Researcher: The target is pyrroloquinoline quinone biosynthesis protein PqqD, from an unclassified Candidatus Rokubacteria organism.

Target sequence: MTRNGLPERVELASQVTVRLGPERGFLFHQRTGRIYSLSGTAALATARMAEGCSVDQVVDAVLDAFDADGGAVREGLQTLIDDLVREGLATVHG

Starting minibinder: SLELFAGLAGFAGDGDMPPAKSPEETRRRVREIVRFVRELIASDISEDEREDFRELLALLEAFLAQ

Modeller: Every structure here, and every verdict on whether binding rises, falls or holds, is computed rather than measured.

Researcher: Assume P19V/E51D/F63Y were introduced into the binder. Is binding predicted to drop?

Modeller: Yes, it is predicted to drop sharply. In the starting design, loop residue P19 rests against target T32 and R34, while in the second helix E51 meets target P22 and F63 meets target F28 and Q30. The candidate has no reliable pose, so I can't single out a mutation. The starting design remains the incumbent.

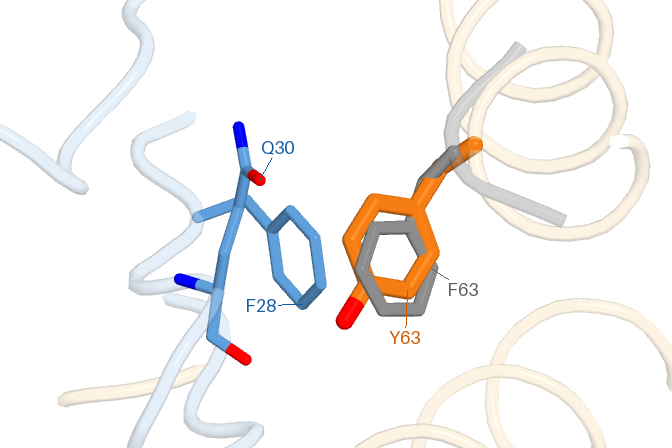
Binder F63Y overlaid on the earlier pose near target F28 and Q30, with the old side chain gray, the new one orange and target residues blue. Throughout, dashed lines are the polar contacts of just the one model drawn; the description keeps to bonds found in a majority of the models.

Researcher: Does L4Y/F11I/E51W improve the predicted affinity?

Modeller: No, predicted affinity falls, and the binder shifts position. In the binder's loop, L4 lies against target T41, A68, A72 and V73, whereas Y4 only grazes target I35. F11 contacts target F26, I35 and Y36 and hydrogen-bonds to I35, backbone to backbone; I11 instead meets Y36 and D83. W51 keeps the contact with target P22. Binder F5 also loses target T41, A42 and G76, which suggests the loop has slipped from its seat.

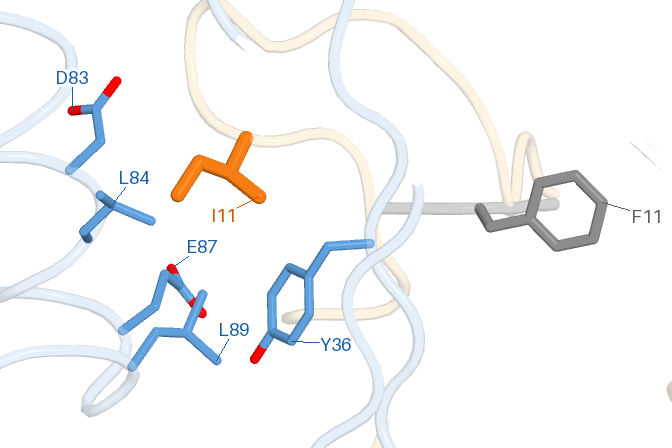
Binder F11I, with the old binder overlaid on the new pose, near target Y36, D83, L84, E87 and L89.

Researcher: Does I33T/L59W/F63I make the modelled binder stickier?

Modeller: No, it is predicted to be far less sticky, with no dependable pose. Binder I33, in the first helix, touches target I35, while L59 and F63 in the second share target F28. Changing polarity, bulk and shape together may spoil this hydrophobic patch.

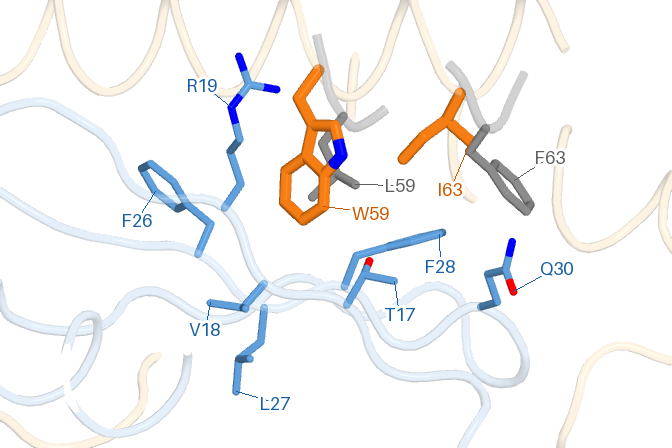
Binder L59W and F63I near target R19, F26, F28 and Q30.

Researcher: Would D52Y alone be expected to make it stick better?

Modeller: No, predicted binding is much worse, and no convincing complex forms. From the second helix, D52 nestles against target G21, E23, R24 and F26, hydrogen-bonds to the backbone of E23 and R24, and forms a salt bridge with R24. A bulky, neutral tyrosine probably cannot replace a small carboxylate there, even though it removes a like charge near E23.

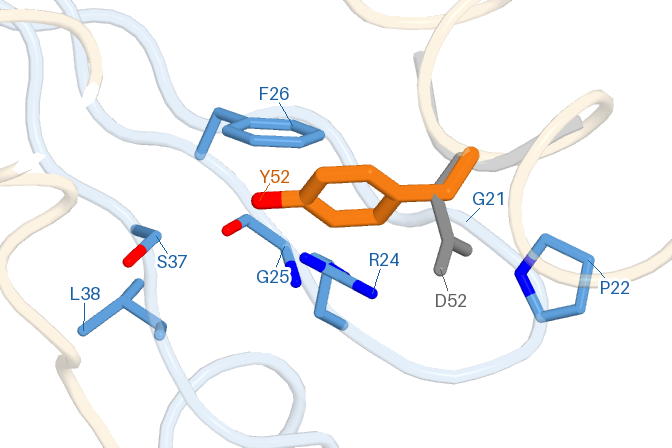
Binder D52Y overlaid on the earlier pose near target G21, P22, R24 and F26.

Researcher: Suppose we introduce F11W. Is binding predicted to drop?

Modeller: Yes, steeply, and the pose becomes uncertain. Tryptophan is still aromatic, but its larger ring may not fit among target F26, I35 and Y36 while the binder's backbone stays paired with I35.

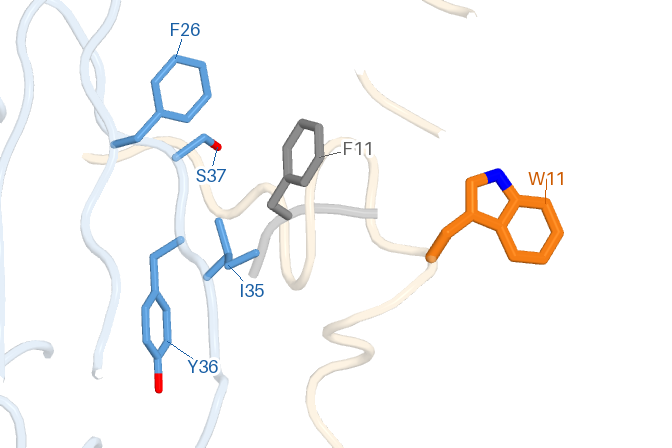
Binder F11W overlaid on the earlier pose near target F26, I35, Y36 and S37.

Researcher: Does F11M improve affinity?

Modeller: No, predicted affinity falls a long way, again without a trustworthy pose. Methionine is hydrophobic but flexible, and has no flat ring to lay against target F26 and Y36. Taken with tryptophan, this suggests the site needs phenylalanine's particular size and shape.

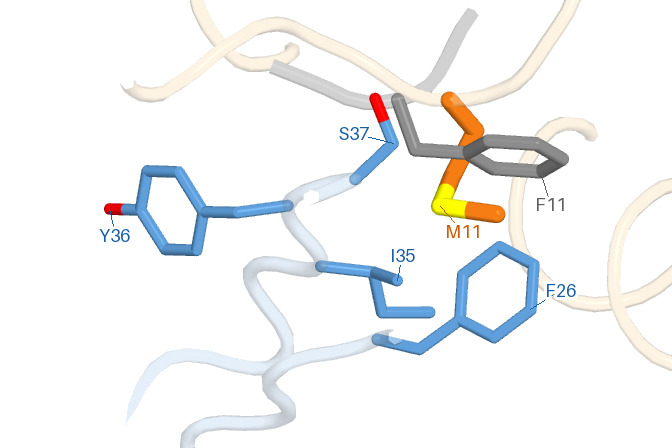
Binder F11M near target F26, I35, Y36 and S37.

Researcher: Does L56Y make it stickier?

Modeller: No, it is predicted to be much less sticky, and its placement is unresolved. L56, in the binder's second helix, sits against target F26. Tyrosine adds bulk and a hydroxyl, which this nonpolar contact may not accommodate.

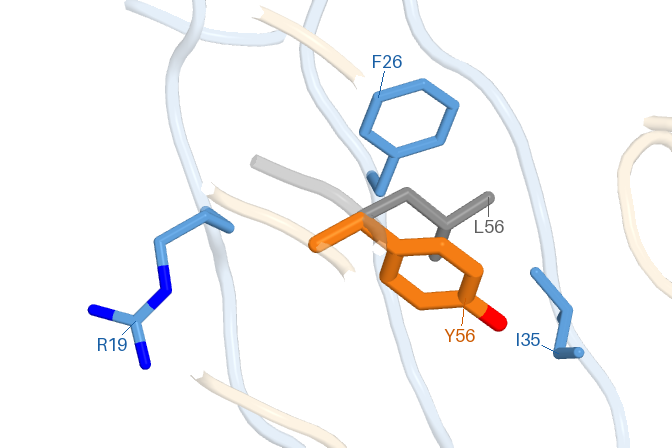
Binder L56Y near target R19, F26 and I35.

Researcher: What is your view of A9E/G15A/T26V: does it stick better?

Modeller: Yes, predicted binding improves greatly, and this becomes the incumbent. In the binder's loop, E9 keeps alanine's backbone hydrogen bond with target S37. G15 skims target R34 and E87, and A15 skims R34 and Y36. In the first helix, T26 only brushes target Q30 through G33, whereas V26 settles against G33. Binder E49 loses its salt bridge to target R24.

Valine's methyl in place of a hydroxyl may pack better, and alanine may stiffen the loop, but these modest contact changes don't reveal which mutation matters.

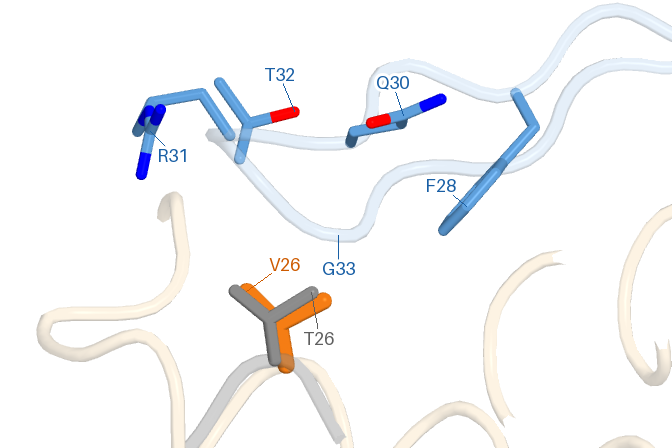
Binder T26V near target F28, Q30, R31, T32 and G33.

Researcher: Assume E3R/P18K/D52E were added to that incumbent. Is binding predicted to drop?

Modeller: Yes, heavily, with no credible pose. In the binder's loop, E3 has no lasting target contact and P18 only grazes target R34. Glutamate at 52 keeps the charge but may be too long for aspartate's niche by target R24. Losing proline's rigidity could also contribute.

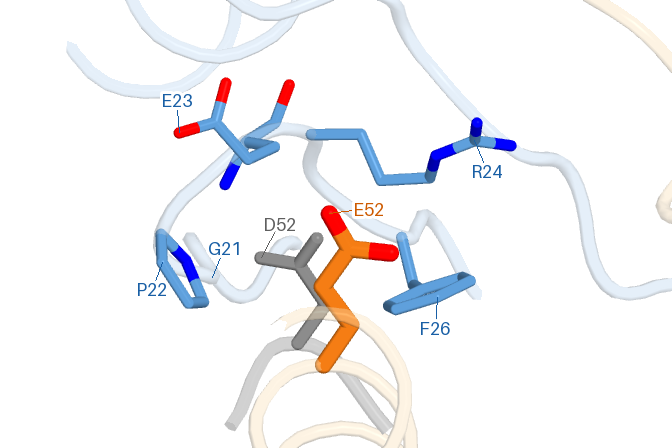
Binder D52E near target G21, P22, E23, R24 and F26.

Researcher: Does L4Q improve affinity?

Modeller: No, predicted affinity is about steady, so the incumbent keeps L4. Leucine there touches target T41 and V73. Q4 keeps T41, gives up V73, and hydrogen-bonds through its backbone to target S39, T41 and A42. Those bonds may offset the lost hydrophobic contact.

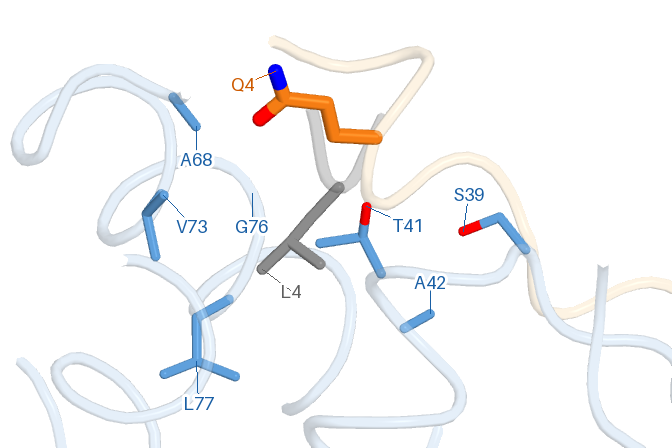
Binder L4Q near target S39, T41, A42 and V73.

Researcher: Does L4S/D52E/L59I make it stickier?

Modeller: No, it is predicted to be far less sticky. Binder S4 scarcely reaches target T41 and loses V73. E52 retains the hydrogen bonds and the salt bridge to target R24, but trades target F26 for P22. I59 adds target T17 to leucine's R19 and F28. Elsewhere, binder P19, D48 and E55 lose target T32, E23 and L20, respectively. Preserving the polar bonds at 52 is apparently not enough to carry this combination.

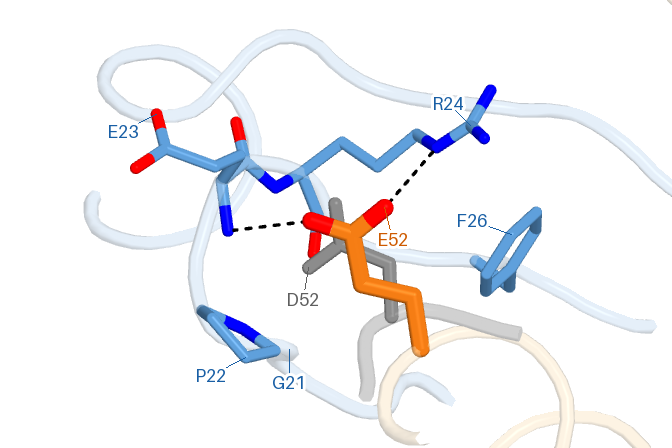
Binder D52E beside target G21, P22, E23, R24 and F26.

Researcher: Would F63Y on its own make the incumbent stick better?

Modeller: No, predicted binding stays roughly where it is, and F63 stays. Binder Y63 keeps target F28 and Q30, and binder V26 gains a contact with F28. The hydroxyl seems tolerated, which casts suspicion on P19V and E51D in the first candidate, although the background differs.

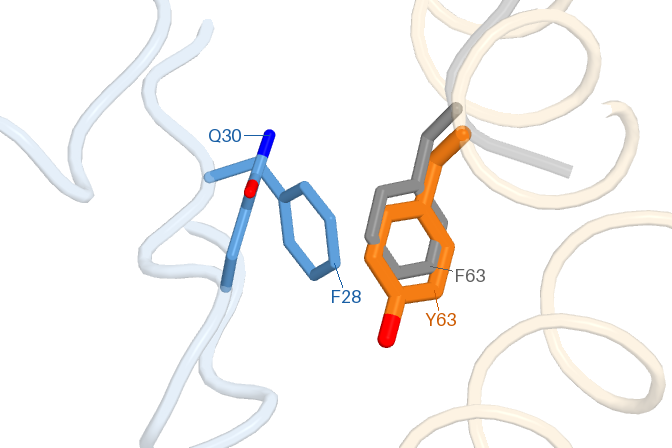
Binder F63Y near target F28 and Q30.

Researcher: Suppose A15Y were introduced. Is binding predicted to drop?

Modeller: No, it is predicted to stay level, so A15 is kept. Alanine lightly touches target R34 and Y36; tyrosine only brushes R34, and binder F11 loses target Y36. The ring seems to find nothing useful to rest on.

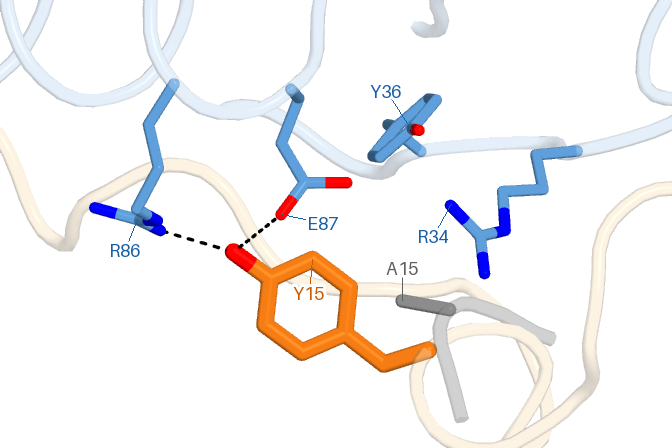
Binder A15Y near target R34, Y36, R86 and E87.

Researcher: Does G7I/I33L/D48S improve affinity?

Modeller: No, predicted affinity drops. Binder G7, in the loop, skims target S37, L38, S39 and A42, but I7 skims only S37. L33 still meets target I35. In the second helix, S48 removes a like charge near target E23 but loses P22. Binder F11 also loses target Y36, and binder L60 loses target F28 and I35. That lost packing may outweigh any relief from repulsion.

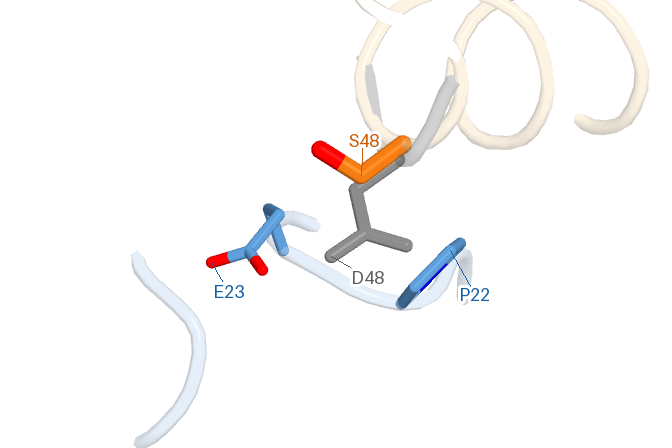
Binder D48S near target P22 and E23.

Researcher: Does D52I/L56H/L60Y make it stickier?

Modeller: No, it is predicted to be much less sticky, with no settled pose. In the second helix, isoleucine cannot make D52's side-chain bonds to target E23 and R24. Histidine and tyrosine bring polar groups to where leucines meet target F26, F28 and I35. Any of these could be responsible.

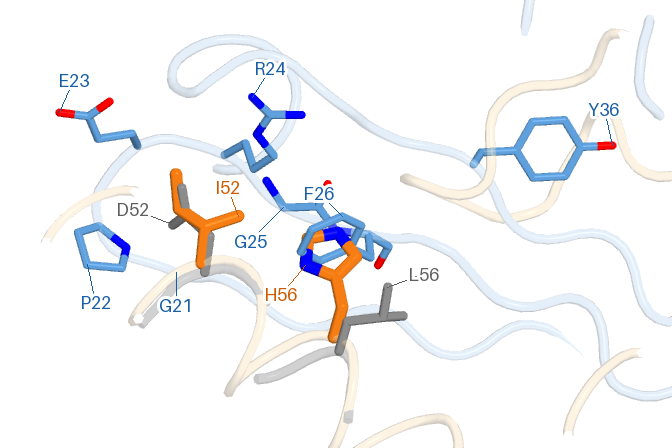
Binder D52I and L56H overlaid on the earlier pose near target G21, E23, R24 and F26.

Researcher: And V30S/E55V/L60R: does that stick better?

Modeller: No, predicted binding is far worse. V30, in the binder's first helix, rests on target F28, which serine hardly reaches. In the second helix, V55 keeps target R19 and L20 but forfeits E55's salt bridge with R19. R60 still meets target F28 and I35, now bringing a charge to a nonpolar surface.

Binder L56 and L59 gain target I35 and T17, respectively, while binder F11, I33 and F53 lose target Y36, I35 and F26. The hydrophobic patch seems to repack less favorably.

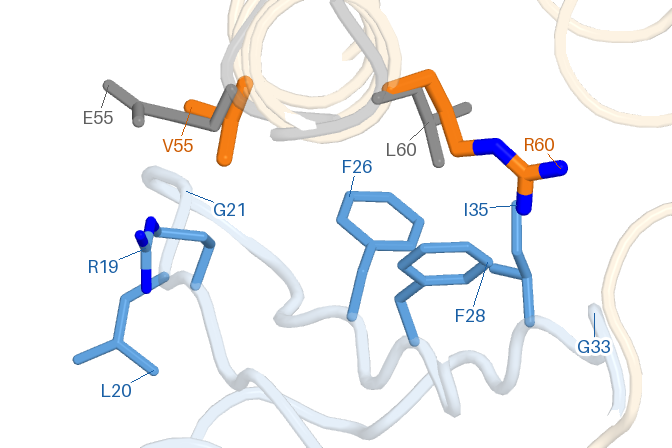
Binder E55V and L60R near target R19, L20, F28 and I35.

Researcher: Assume E9R were introduced. Is binding predicted to drop?

Modeller: No, it is predicted to hold, and E9 stays. The backbone hydrogen bond to target S37 survives, and binder E49 regains its salt bridge with target R24. Since reversing the charge matters so little, position 9 probably contributes mainly through its backbone.

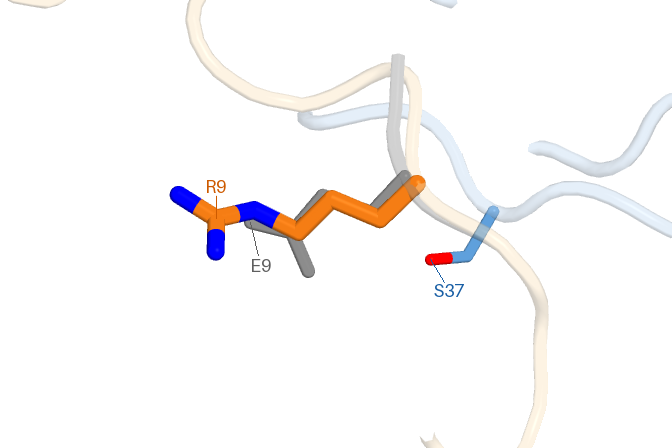
Binder E9R near target S37.

Researcher: Does D14N improve affinity?

Modeller: Yes, predicted affinity improves, making this the incumbent. In the binder's loop, D14 hydrogen-bonds to the backbone of target I35. N14 keeps that bond, adds one to the backbone of target G33, and lies against R34 and I35. Binder A15 also closes onto R34. Asparagine's amide can both donate and accept hydrogen bonds, which probably suits this strand's backbone better than a carboxylate that only accepts.

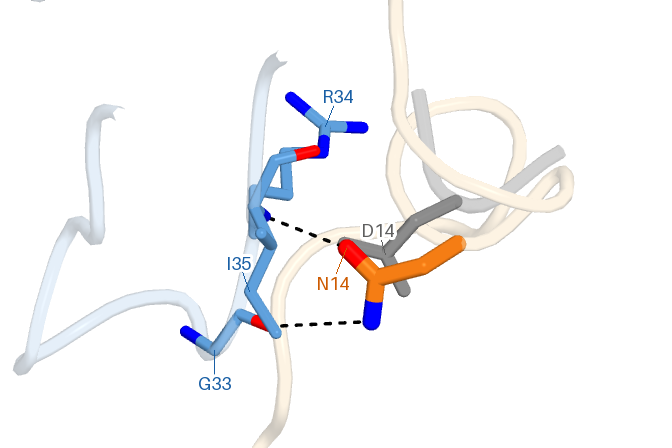
Binder D14N near target G33, R34 and I35.

Researcher: Does A6L/D52R/E55D make that incumbent stickier?

Modeller: No, it is predicted to be far less sticky. In the binder's loop, L6 only grazes target S39, as alanine does. R52 loses aspartate's hydrogen bonds and salt bridge, touching only the like-charged target R24. D55 exchanges target L20 for a salt bridge with R19. Binder F5, F11 and D48 lose target A42, Y36 and P22, respectively. The charge reversal is my main suspect, though it isn't isolated.

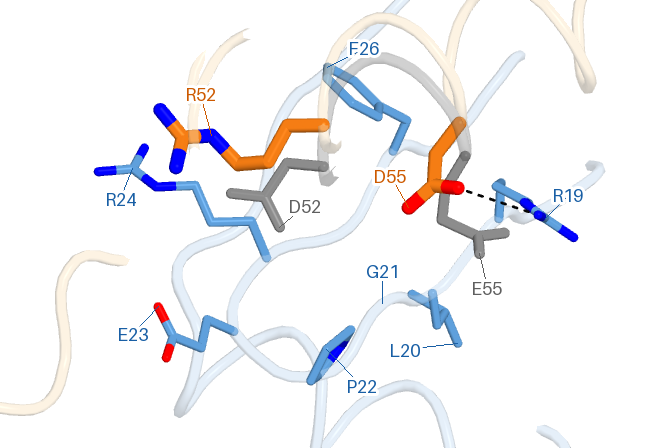
Binder D52R and E55D near target R19, L20, E23, R24 and F26.

Researcher: Which design comes out best overall?

Modeller: The one carrying A9E/D14N/G15A/T26V. It is predicted to bind far better than the start, with a confidently modelled interface.

Final sequence: SLELFAGLEGFAGNADMPPAKSPEEVRRRVREIVRFVRELIASDISEDEREDFRELLALLEAFLAQ

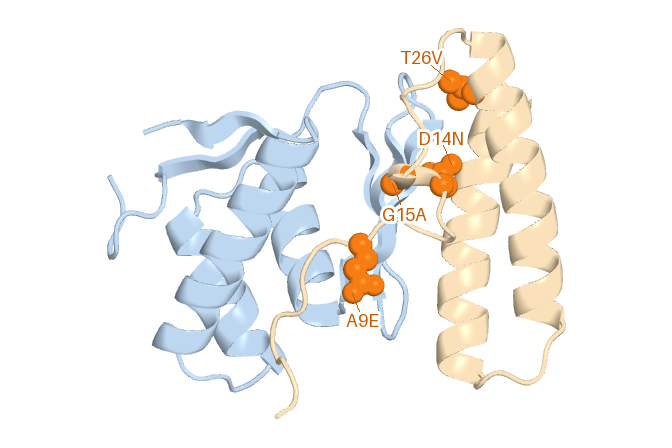
The whole final complex, with the target pale blue, the binder pale orange and side chains that differ from the start as orange spheres.

Researcher: What does this target want from a binder?

Modeller: The predictions favor a loop that follows the target's strand, hydrogen-bonding to the backbone of target G33, I35 and S37. They favor phenylalanine at binder position 11 and asparagine over aspartate at 14. Binder F5 and L8 supply hydrophobic contacts around target V73 and L80, and L38 and L84, respectively, though neither is varied here.

On the helices, they favor nonpolar side chains at binder 30, 33, 56, 59, 60 and 63 over target F26, F28 and I35, with only 56 and 63 tested singly. They also favor aspartate at binder 52, beside target E23 and R24. Alanine at 15 and valine at 26 belong to the largest gain, without individual credit.

Binder positions 4, 9, 15 and 63 each tolerate the single substitution tried on the improved design. The predictions argue against reshaping F11, enlarging L56, replacing D52, or making the hydrophobic patch much more polar.